A binder for the RCK C-terminal domain of MG323, an uncharacterized protein from Mycoplasma genitalium, faced a mixed surface. The site lay mostly on beta strands, with hydrophobic side chains among polar and charged ones. Covering the greasy parts can favor binding, but any polar group buried along with them needs a partner to replace the water it loses. All structures and effects on binding described here came from computed predictions, and none was measured.

Target sequence: HGLENEIINLGNEIIFIRSAVNNKAFFNKRLEEINFRQNTDANIISIMRSNKTVVFPLGPNTEIQPGDIITAVCQQKSLNKYLNYINP

Starting minibinder, 72 residues: MNILEEIKKLVTEAVKEKLREAGFIDIELYKERIKKAPEEEKEKLLKELEERKKKIQKFAEKIGDEYVESLQ

Predicted structure:
Amino acid sequence: HGLENEIINLGNEIIFIRSAVNNKAFFNKRLEEINFRQNTDANIISIMRSNKTVVFPLGPNTEIQPGDIITAVCQQKSLNKYLNYINP
Amino acid sequence: MNILEEIKKLVTEAVKEKLREAGFIDIELYKERIKKAPEEEKEKLLKELEERKKKIQKFAEKIGDEYVESLQ
């Protein structure tokens, strides 16, 4: 809502999603703590920080920070679950 | 090949490997599907496989480009 997502269809109902993170509950939490895959069925591939630094590869101790843009992959059927979780 | 192009290539391949590990790329299962398909469908499925491989490559290269730009 009010934030744009870039969505690219990779075929076979698999999509690439690029999203700004606005769920404040995630800020300064490790990926392991927010259980992203479990709550969204999406895999985060990389994170672009507000200063344009790209974090790749990611690990369970990688933190989400204010201003992050994440790049993720999921099945089309999981798109709404993903959107509701990252930007409720 | 300069160092930035080499880095882009390495990140591109790492992204593709990450997608494979996560289960979003399963070329071998796709090849098995083609092998078992009726003969009249094989050409269509081969074209779909090649198109999927191209989209995955383009996506991975986009991330590689962004990574290299972030170093500059």

The starting design had no reliably predicted placement on the target and served as the first lead. Every change was made in the binder.

## Mutant 1

The phenylalanine 59 to tyrosine mutant was estimated to have lower affinity than the current lead. The change added a hydroxyl to a ring in helix 3, but neither version docked convincingly, so no contact explained the decline.

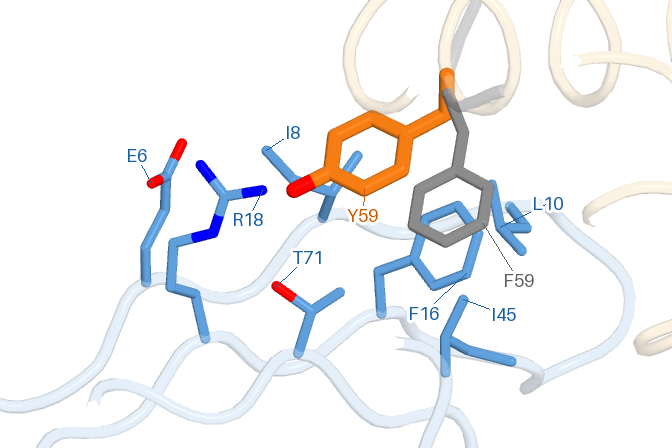
Phenylalanine 59 to tyrosine with target Leu10, Phe16 and Thr71; close-ups show old side chains in gray, new ones in orange and target residues in blue. The close-ups each come from a single predicted structure, whose polar contacts are dashed; the text goes by what most predictions agree on, which may be fewer bonds.

## Mutant 2

Next came alanine 14 to valine with serine 70 to glutamate, which hurt predicted binding. These added bulk to helix 1 and a negative charge to helix 3. The placement remained uncertain, and the two effects could not be separated.

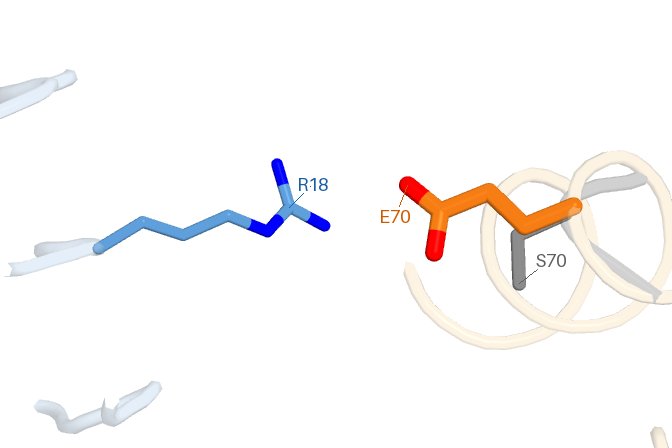
Serine 70 to glutamate with target Arg18, the old binder laid onto the new pose.

## Mutant 3

Given valine 15 to arginine, modelled binding dropped. A long, charged side chain replaced a small hydrophobic one in helix 1, again without a dependable pose to show why it mattered.

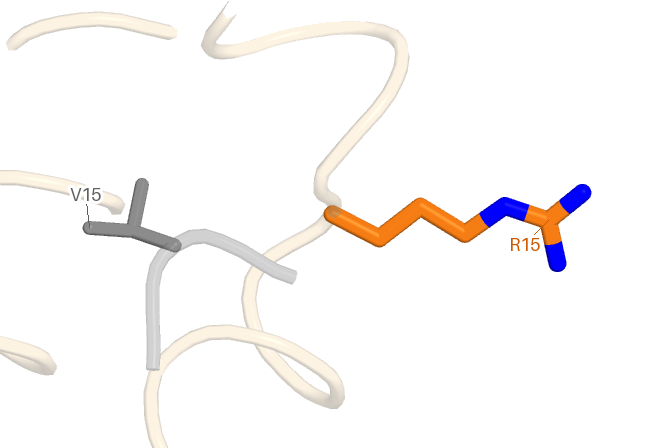
Valine 15 to arginine, the old binder laid onto the new pose, with no target residue close enough to draw.

## Mutant 4

With phenylalanine 24 to leucine and phenylalanine 59 to leucine, estimated affinity was close to that of the current lead. Removing the rings from the loop and helix 3 left the docking unresolved, so the starting design was kept.

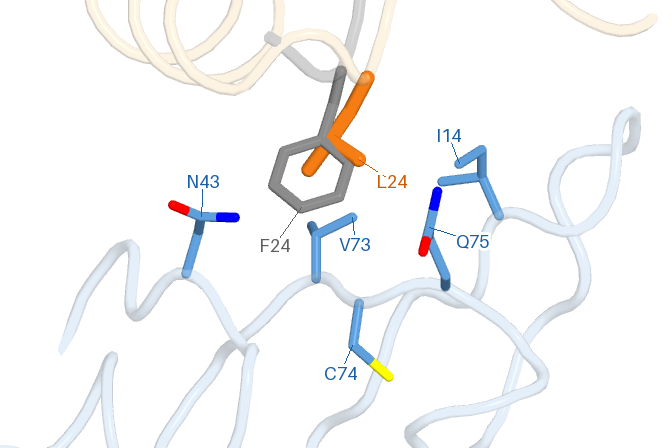
Phenylalanine 24 to leucine with target Ile14, Asn43 and Val73.

## Mutant 5

Arginine 52 to isoleucine, together with lysine 55 to asparagine, helped predicted binding. Helix 3 lost two positive charges, and a defined pose emerged. Binder Asn55 lay against target Leu10 and hydrogen bonded to its backbone, while binder Ile52 grazed target Leu10 and Asn12. A short amide plausibly suited this exposed backbone, although neither change was tested alone. The pair became part of the current lead.

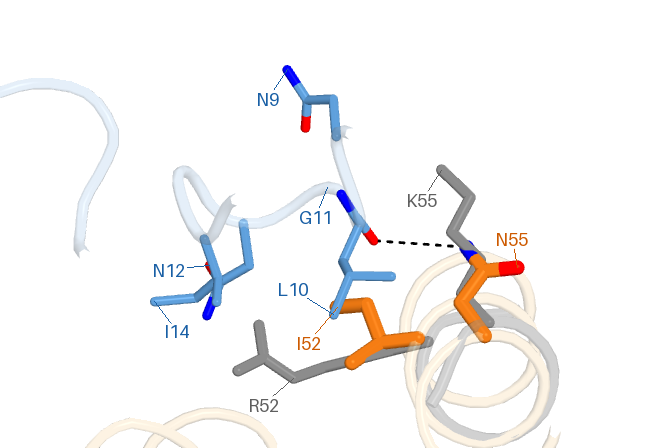
Arginine 52 to isoleucine and lysine 55 to asparagine with target Leu10, Gly11 and Asn12.

## Mutant 6

Given asparagine 55 to histidine and tyrosine 67 to isoleucine, both in helix 3, computed binding fell sharply. Binder Asn55 had bonded to the backbone of target Leu10, and binder Tyr67 had brushed target Val54 and Phe56. The pose became unreliable, perhaps because histidine could not reproduce the amide's geometry, though either change could have been responsible.

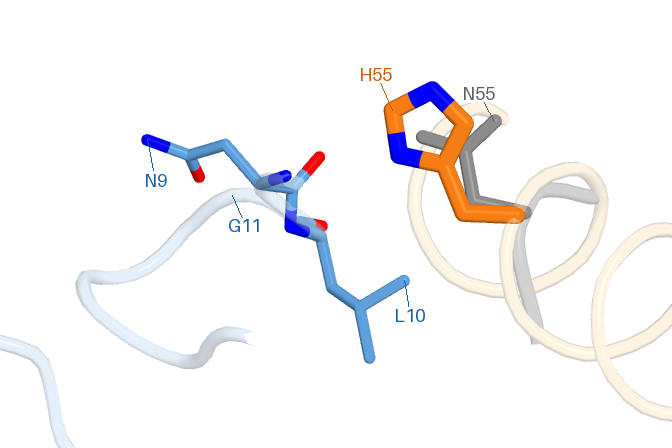
Asparagine 55 to histidine with target Asn9, Leu10 and Gly11.

## Mutant 7

The phenylalanine 59 to arginine mutant had an estimated affinity far below the current lead's. The binder's ring had rested on target Phe16 and Thr71, and with arginine no clear placement survived. A positive charge was probably costly on this largely nonpolar patch.

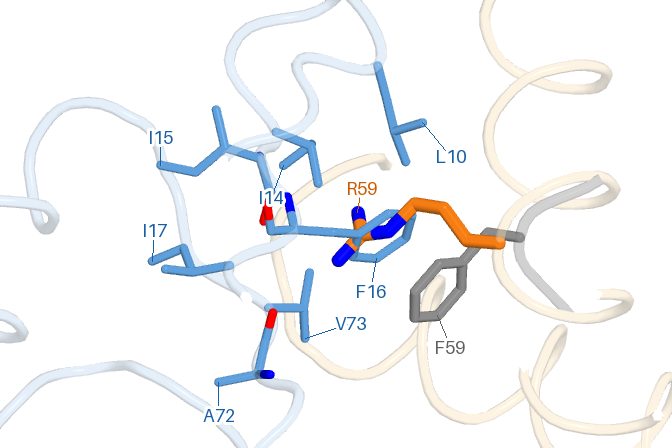
Phenylalanine 59 to arginine with target Leu10, Phe16 and Val73, the mutant laid onto the earlier pose.

## Mutant 8

Alanine 22 to glutamate, paired with asparagine 55 to lysine, hurt predicted binding. In helix 1, Ala22 had sat against target Asn43, with its backbone hydrogen bonded to target Arg37. Glutamate may have crowded that spot, while lysine removed the amide that had bonded to target Leu10. The docking became uncertain.

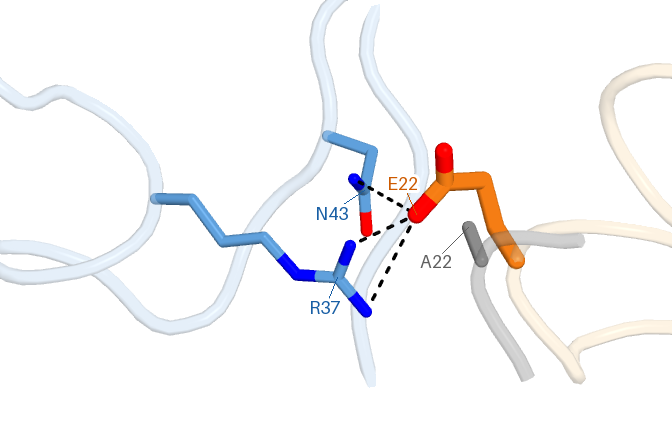
Alanine 22 to glutamate with target Arg37 and Asn43.

## Mutant 9

With leucine 19 to phenylalanine and asparagine 55 to histidine, modelled binding dropped. Leu19 in helix 1 had nestled among target Phe16, Ile45 and Val73, where a rigid ring might fit poorly. However, the other change again removed binder Asn55, so the loss of a trustworthy pose could not be assigned to either.

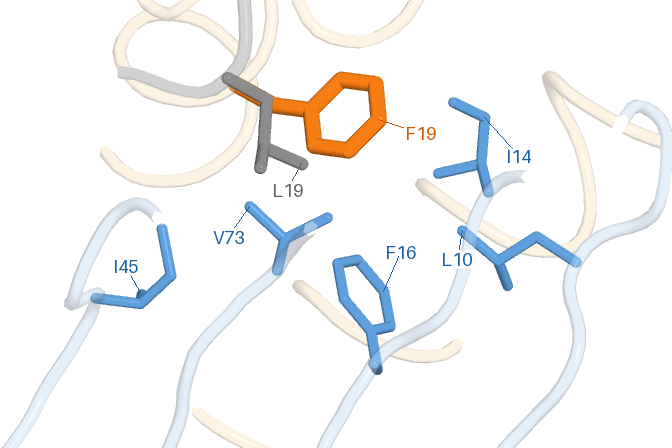
Leucine 19 to phenylalanine with target Phe16, Ile45 and Val73.

## Mutant 10

For isoleucine 52 to threonine with tyrosine 67 to glutamate, estimated affinity was much lower than the current lead's. Binder Ile52 had only skimmed target Leu10 and Asn12, and binder Tyr67 had only skimmed target Val54 and Phe56. Making both more polar left no credible pose, a larger effect than those light contacts readily explained.

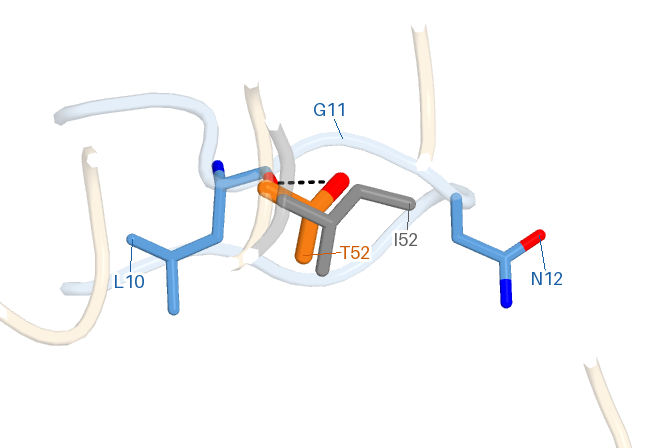
Isoleucine 52 to threonine with target Leu10, Gly11 and Asn12.

## Mutant 11

Glutamate 66 to valine hurt predicted binding badly. This helix 3 glutamate had formed a salt bridge with target Arg18 and leaned on target Met48. Valine offered neither the charge nor the reach, and the placement became doubtful, suggesting that the ion pair helped anchor the helix.

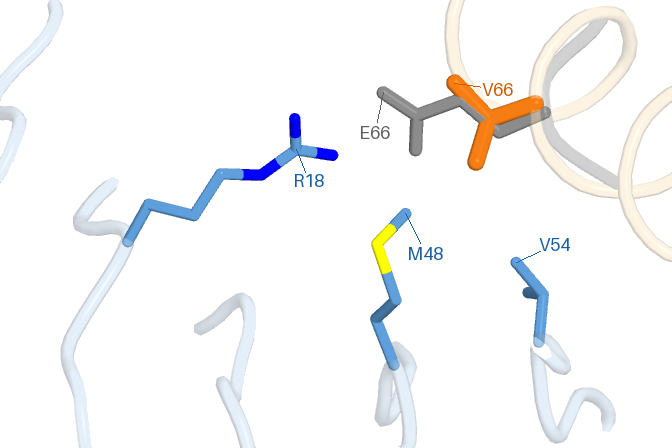
Glutamate 66 to valine with target Arg18 and Met48, the mutant laid onto the earlier pose.

## Mutant 12

Given alanine 22 to lysine and phenylalanine 59 to tyrosine, computed binding declined. No firm pose remained to preserve their contacts with target Asn43 and Phe16, respectively. Lysine may have been repelled by target Arg37, but tyrosine had also fared poorly on its own in the starting design.

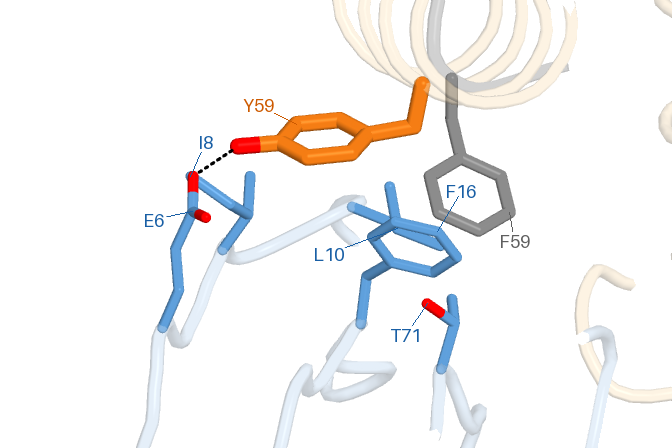
Phenylalanine 59 to tyrosine with target Leu10, Phe16 and Thr71.

## Mutant 13

The mutant combining phenylalanine 24 to tyrosine with lysine 62 to arginine had higher estimated affinity than the current lead. In the binder's loop, Tyr24 kept most of the old ring's packing, including target Ile14 and Val73, and added hydrogen bonds to target Asn43 and the backbones of target Asp41 and Val73.

In helix 3, Arg62 stayed near the like charge of target Arg18, as lysine had, but gained a salt bridge with target Glu6. Binder Val15 also met target Ile45. Either new set of polar contacts could have helped, and both changes were carried forward.

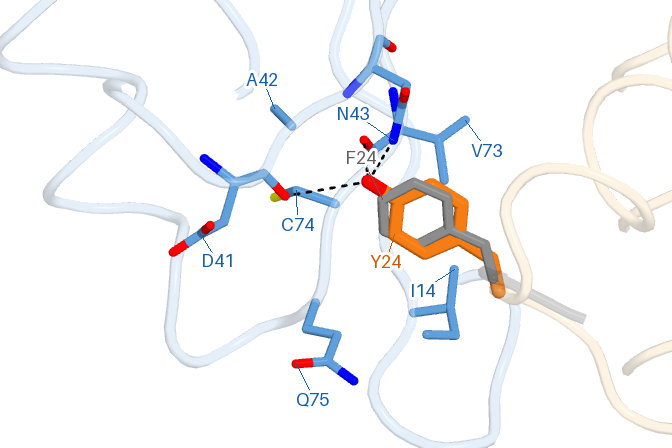
Phenylalanine 24 to tyrosine with target Asp41, Asn43 and Val73.

## Mutant 14

Phenylalanine 59 to tryptophan, made with serine 70 to tyrosine, greatly hurt predicted binding. Binder Phe59 had covered target Phe16, Thr71 and Val73, while binder Ser70 had touched target Thr53 and Val54. The mutant found no convincing placement, possibly because one or both larger rings held helix 3 off the surface.

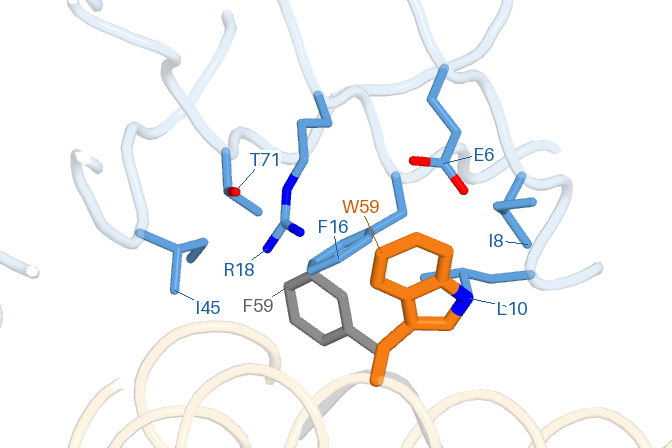
Phenylalanine 59 to tryptophan with target Phe16, Ile45 and Thr71.

## Mutant 15

With phenylalanine 59 to methionine and glutamate 66 to tryptophan, modelled binding fell steeply. The docking was no longer dependable. Removing the acid that paired with target Arg18 echoed the valine result and might have been enough, so little could be concluded about methionine.

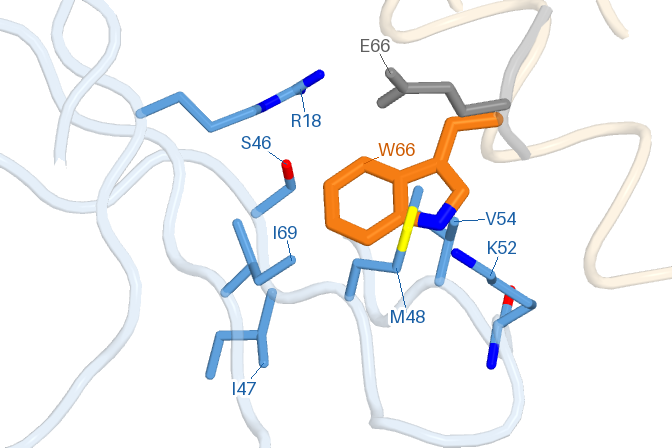
Glutamate 66 to tryptophan with target Arg18, Met48 and Val54, the mutant laid onto the earlier pose.

## Mutant 16

The isoleucine 52 to leucine mutant's estimated affinity was about equal to the current lead's. Both isomers lay against target Gly11 and Asn12, suggesting that branching mattered little here. The hydrogen bond from binder Asn55 to the target Leu10 backbone, not steady in the current lead, reappeared without a clear benefit. Isoleucine was retained.

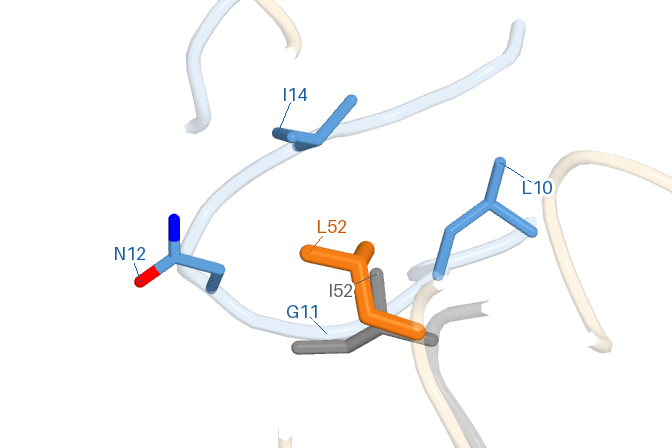
Isoleucine 52 to leucine with target Gly11 and Asn12.

## Mutant 17

Tyrosine 24 to phenylalanine, alongside arginine 62 to glutamate, hurt predicted binding. Binder Phe24 still packed against the target but lost the tyrosine's hydrogen bonds. Binder Glu62 gave up the salt bridge to target Glu6 and formed one with target Arg18. Relieving that like-charge pairing apparently did not offset the losses, whose separate costs remained unknown.

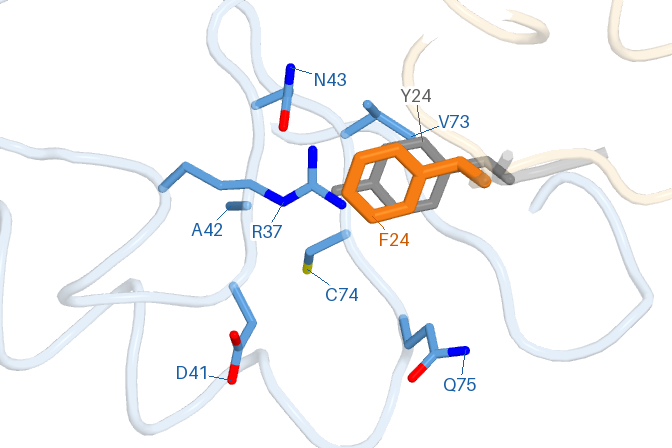
Tyrosine 24 to phenylalanine with target Asp41, Asn43 and Val73.

## Mutant 18

Given phenylalanine 59 to glutamine, computed binding rose. Binder Gln59 kept contact with target Phe16 but no longer reached target Thr71 or Val73. Binder Lys18 gained packing on target Ile45 and Phe56, and binder Leu19 moved from target Val73 to Ile45. Binder Val15 lost target Ile45, and binder Tyr24 lost target Ile14.

A slimmer, uncharged side chain may have let the helices settle differently. Size alone was not a demonstrated cause, since leucine and methionine had brought no gain, albeit alongside other changes. Glutamine was carried into the current lead.

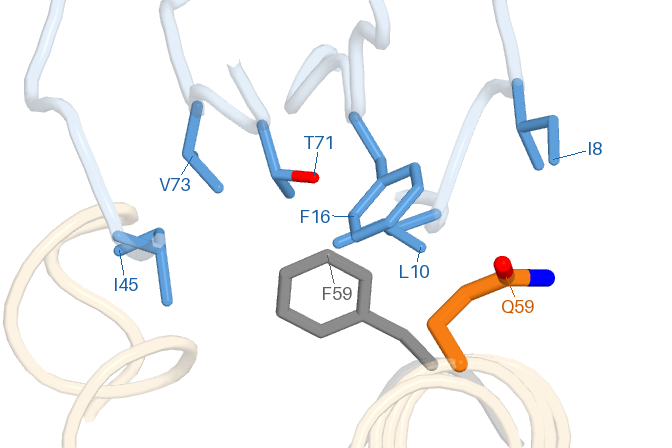
Phenylalanine 59 to glutamine with target Phe16, Thr71 and Val73.

## Mutant 19

With lysine 18 to glutamine and arginine 20 to lysine, both in helix 1, estimated affinity was far lower than the current lead's. The binder adopted a different pose. Its residue 18 left target Ile45 and Phe56, instead touching target Phe16 and hydrogen bonding to target Arg18. Binder position 20 made no lasting contact in either form. Losing the lysine's long hydrocarbon stem was therefore a plausible, though unisolated, cause.

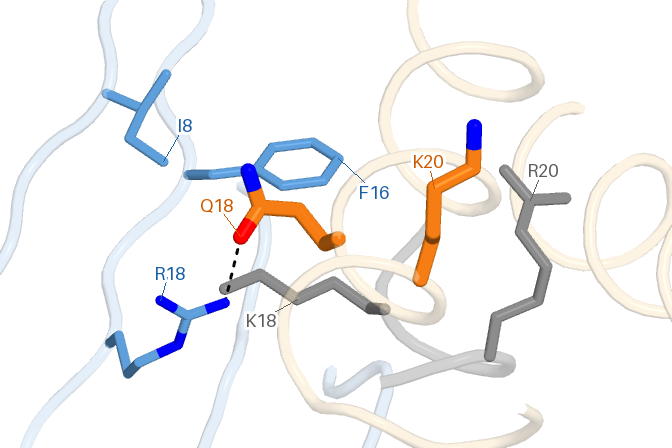
Lysine 18 to glutamine and arginine 20 to lysine with target Ile8, Phe16 and Arg18, the old binder laid onto the new pose.

## What the target asked of a binder

Mutant 18 was the best design overall, with a confidently modelled interface and far better predicted binding than the start. It carried five changes: Tyr24, Ile52, Asn55, Gln59 and Arg62.

Final sequence: MNILEEIKKLVTEAVKEKLREAGYIDIELYKERIKKAPEEEKEKLLKELEEIKKNIQKQAERIGDEYVESLQ

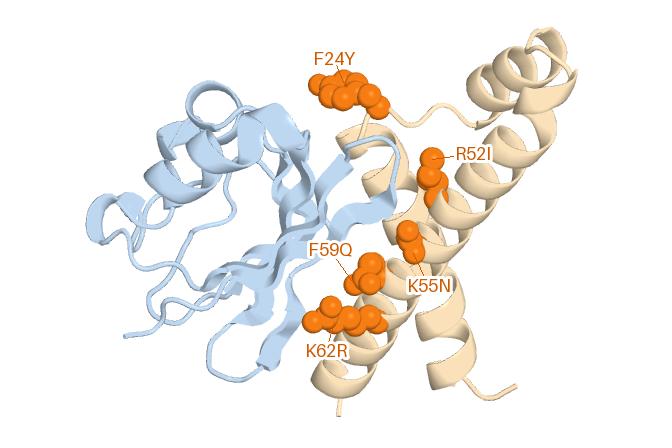
The whole final complex, with the target in pale blue, the binder in pale orange and side chains that differ from the start as orange spheres.

The predictions favored nonpolar packing along helix 1. Binder Val11, Ala14, Val15 and Lys18 gathered around target Phe56, Leu19 covered target Phe16 and Ile45, and a small Ala22 fitted against target Asn43. In the loop, Ile25 met target Ile14, and Tyr24 offered a ring able to hydrogen bond, its partner in the final model being target Arg37.

Along helix 3, they favored an aliphatic residue at 52, asparagine at 55 for the target Leu10 backbone, and neutral glutamine at 59, which joined Ile63 on target Phe16. Binder Arg62 and Glu66 supplied opposite charges for target Glu6 and Arg18, while binder Tyr67 and Ser70 lay against target Val54.

The clearest things to avoid, by these predictions, were losing the acid at binder position 66 and placing arginine at 59. Larger rings at 19, 59 or 70, charges at 22, and replacements for Lys18, Asn55 or Tyr67 also looked unfavorable, although that evidence came mostly from paired changes.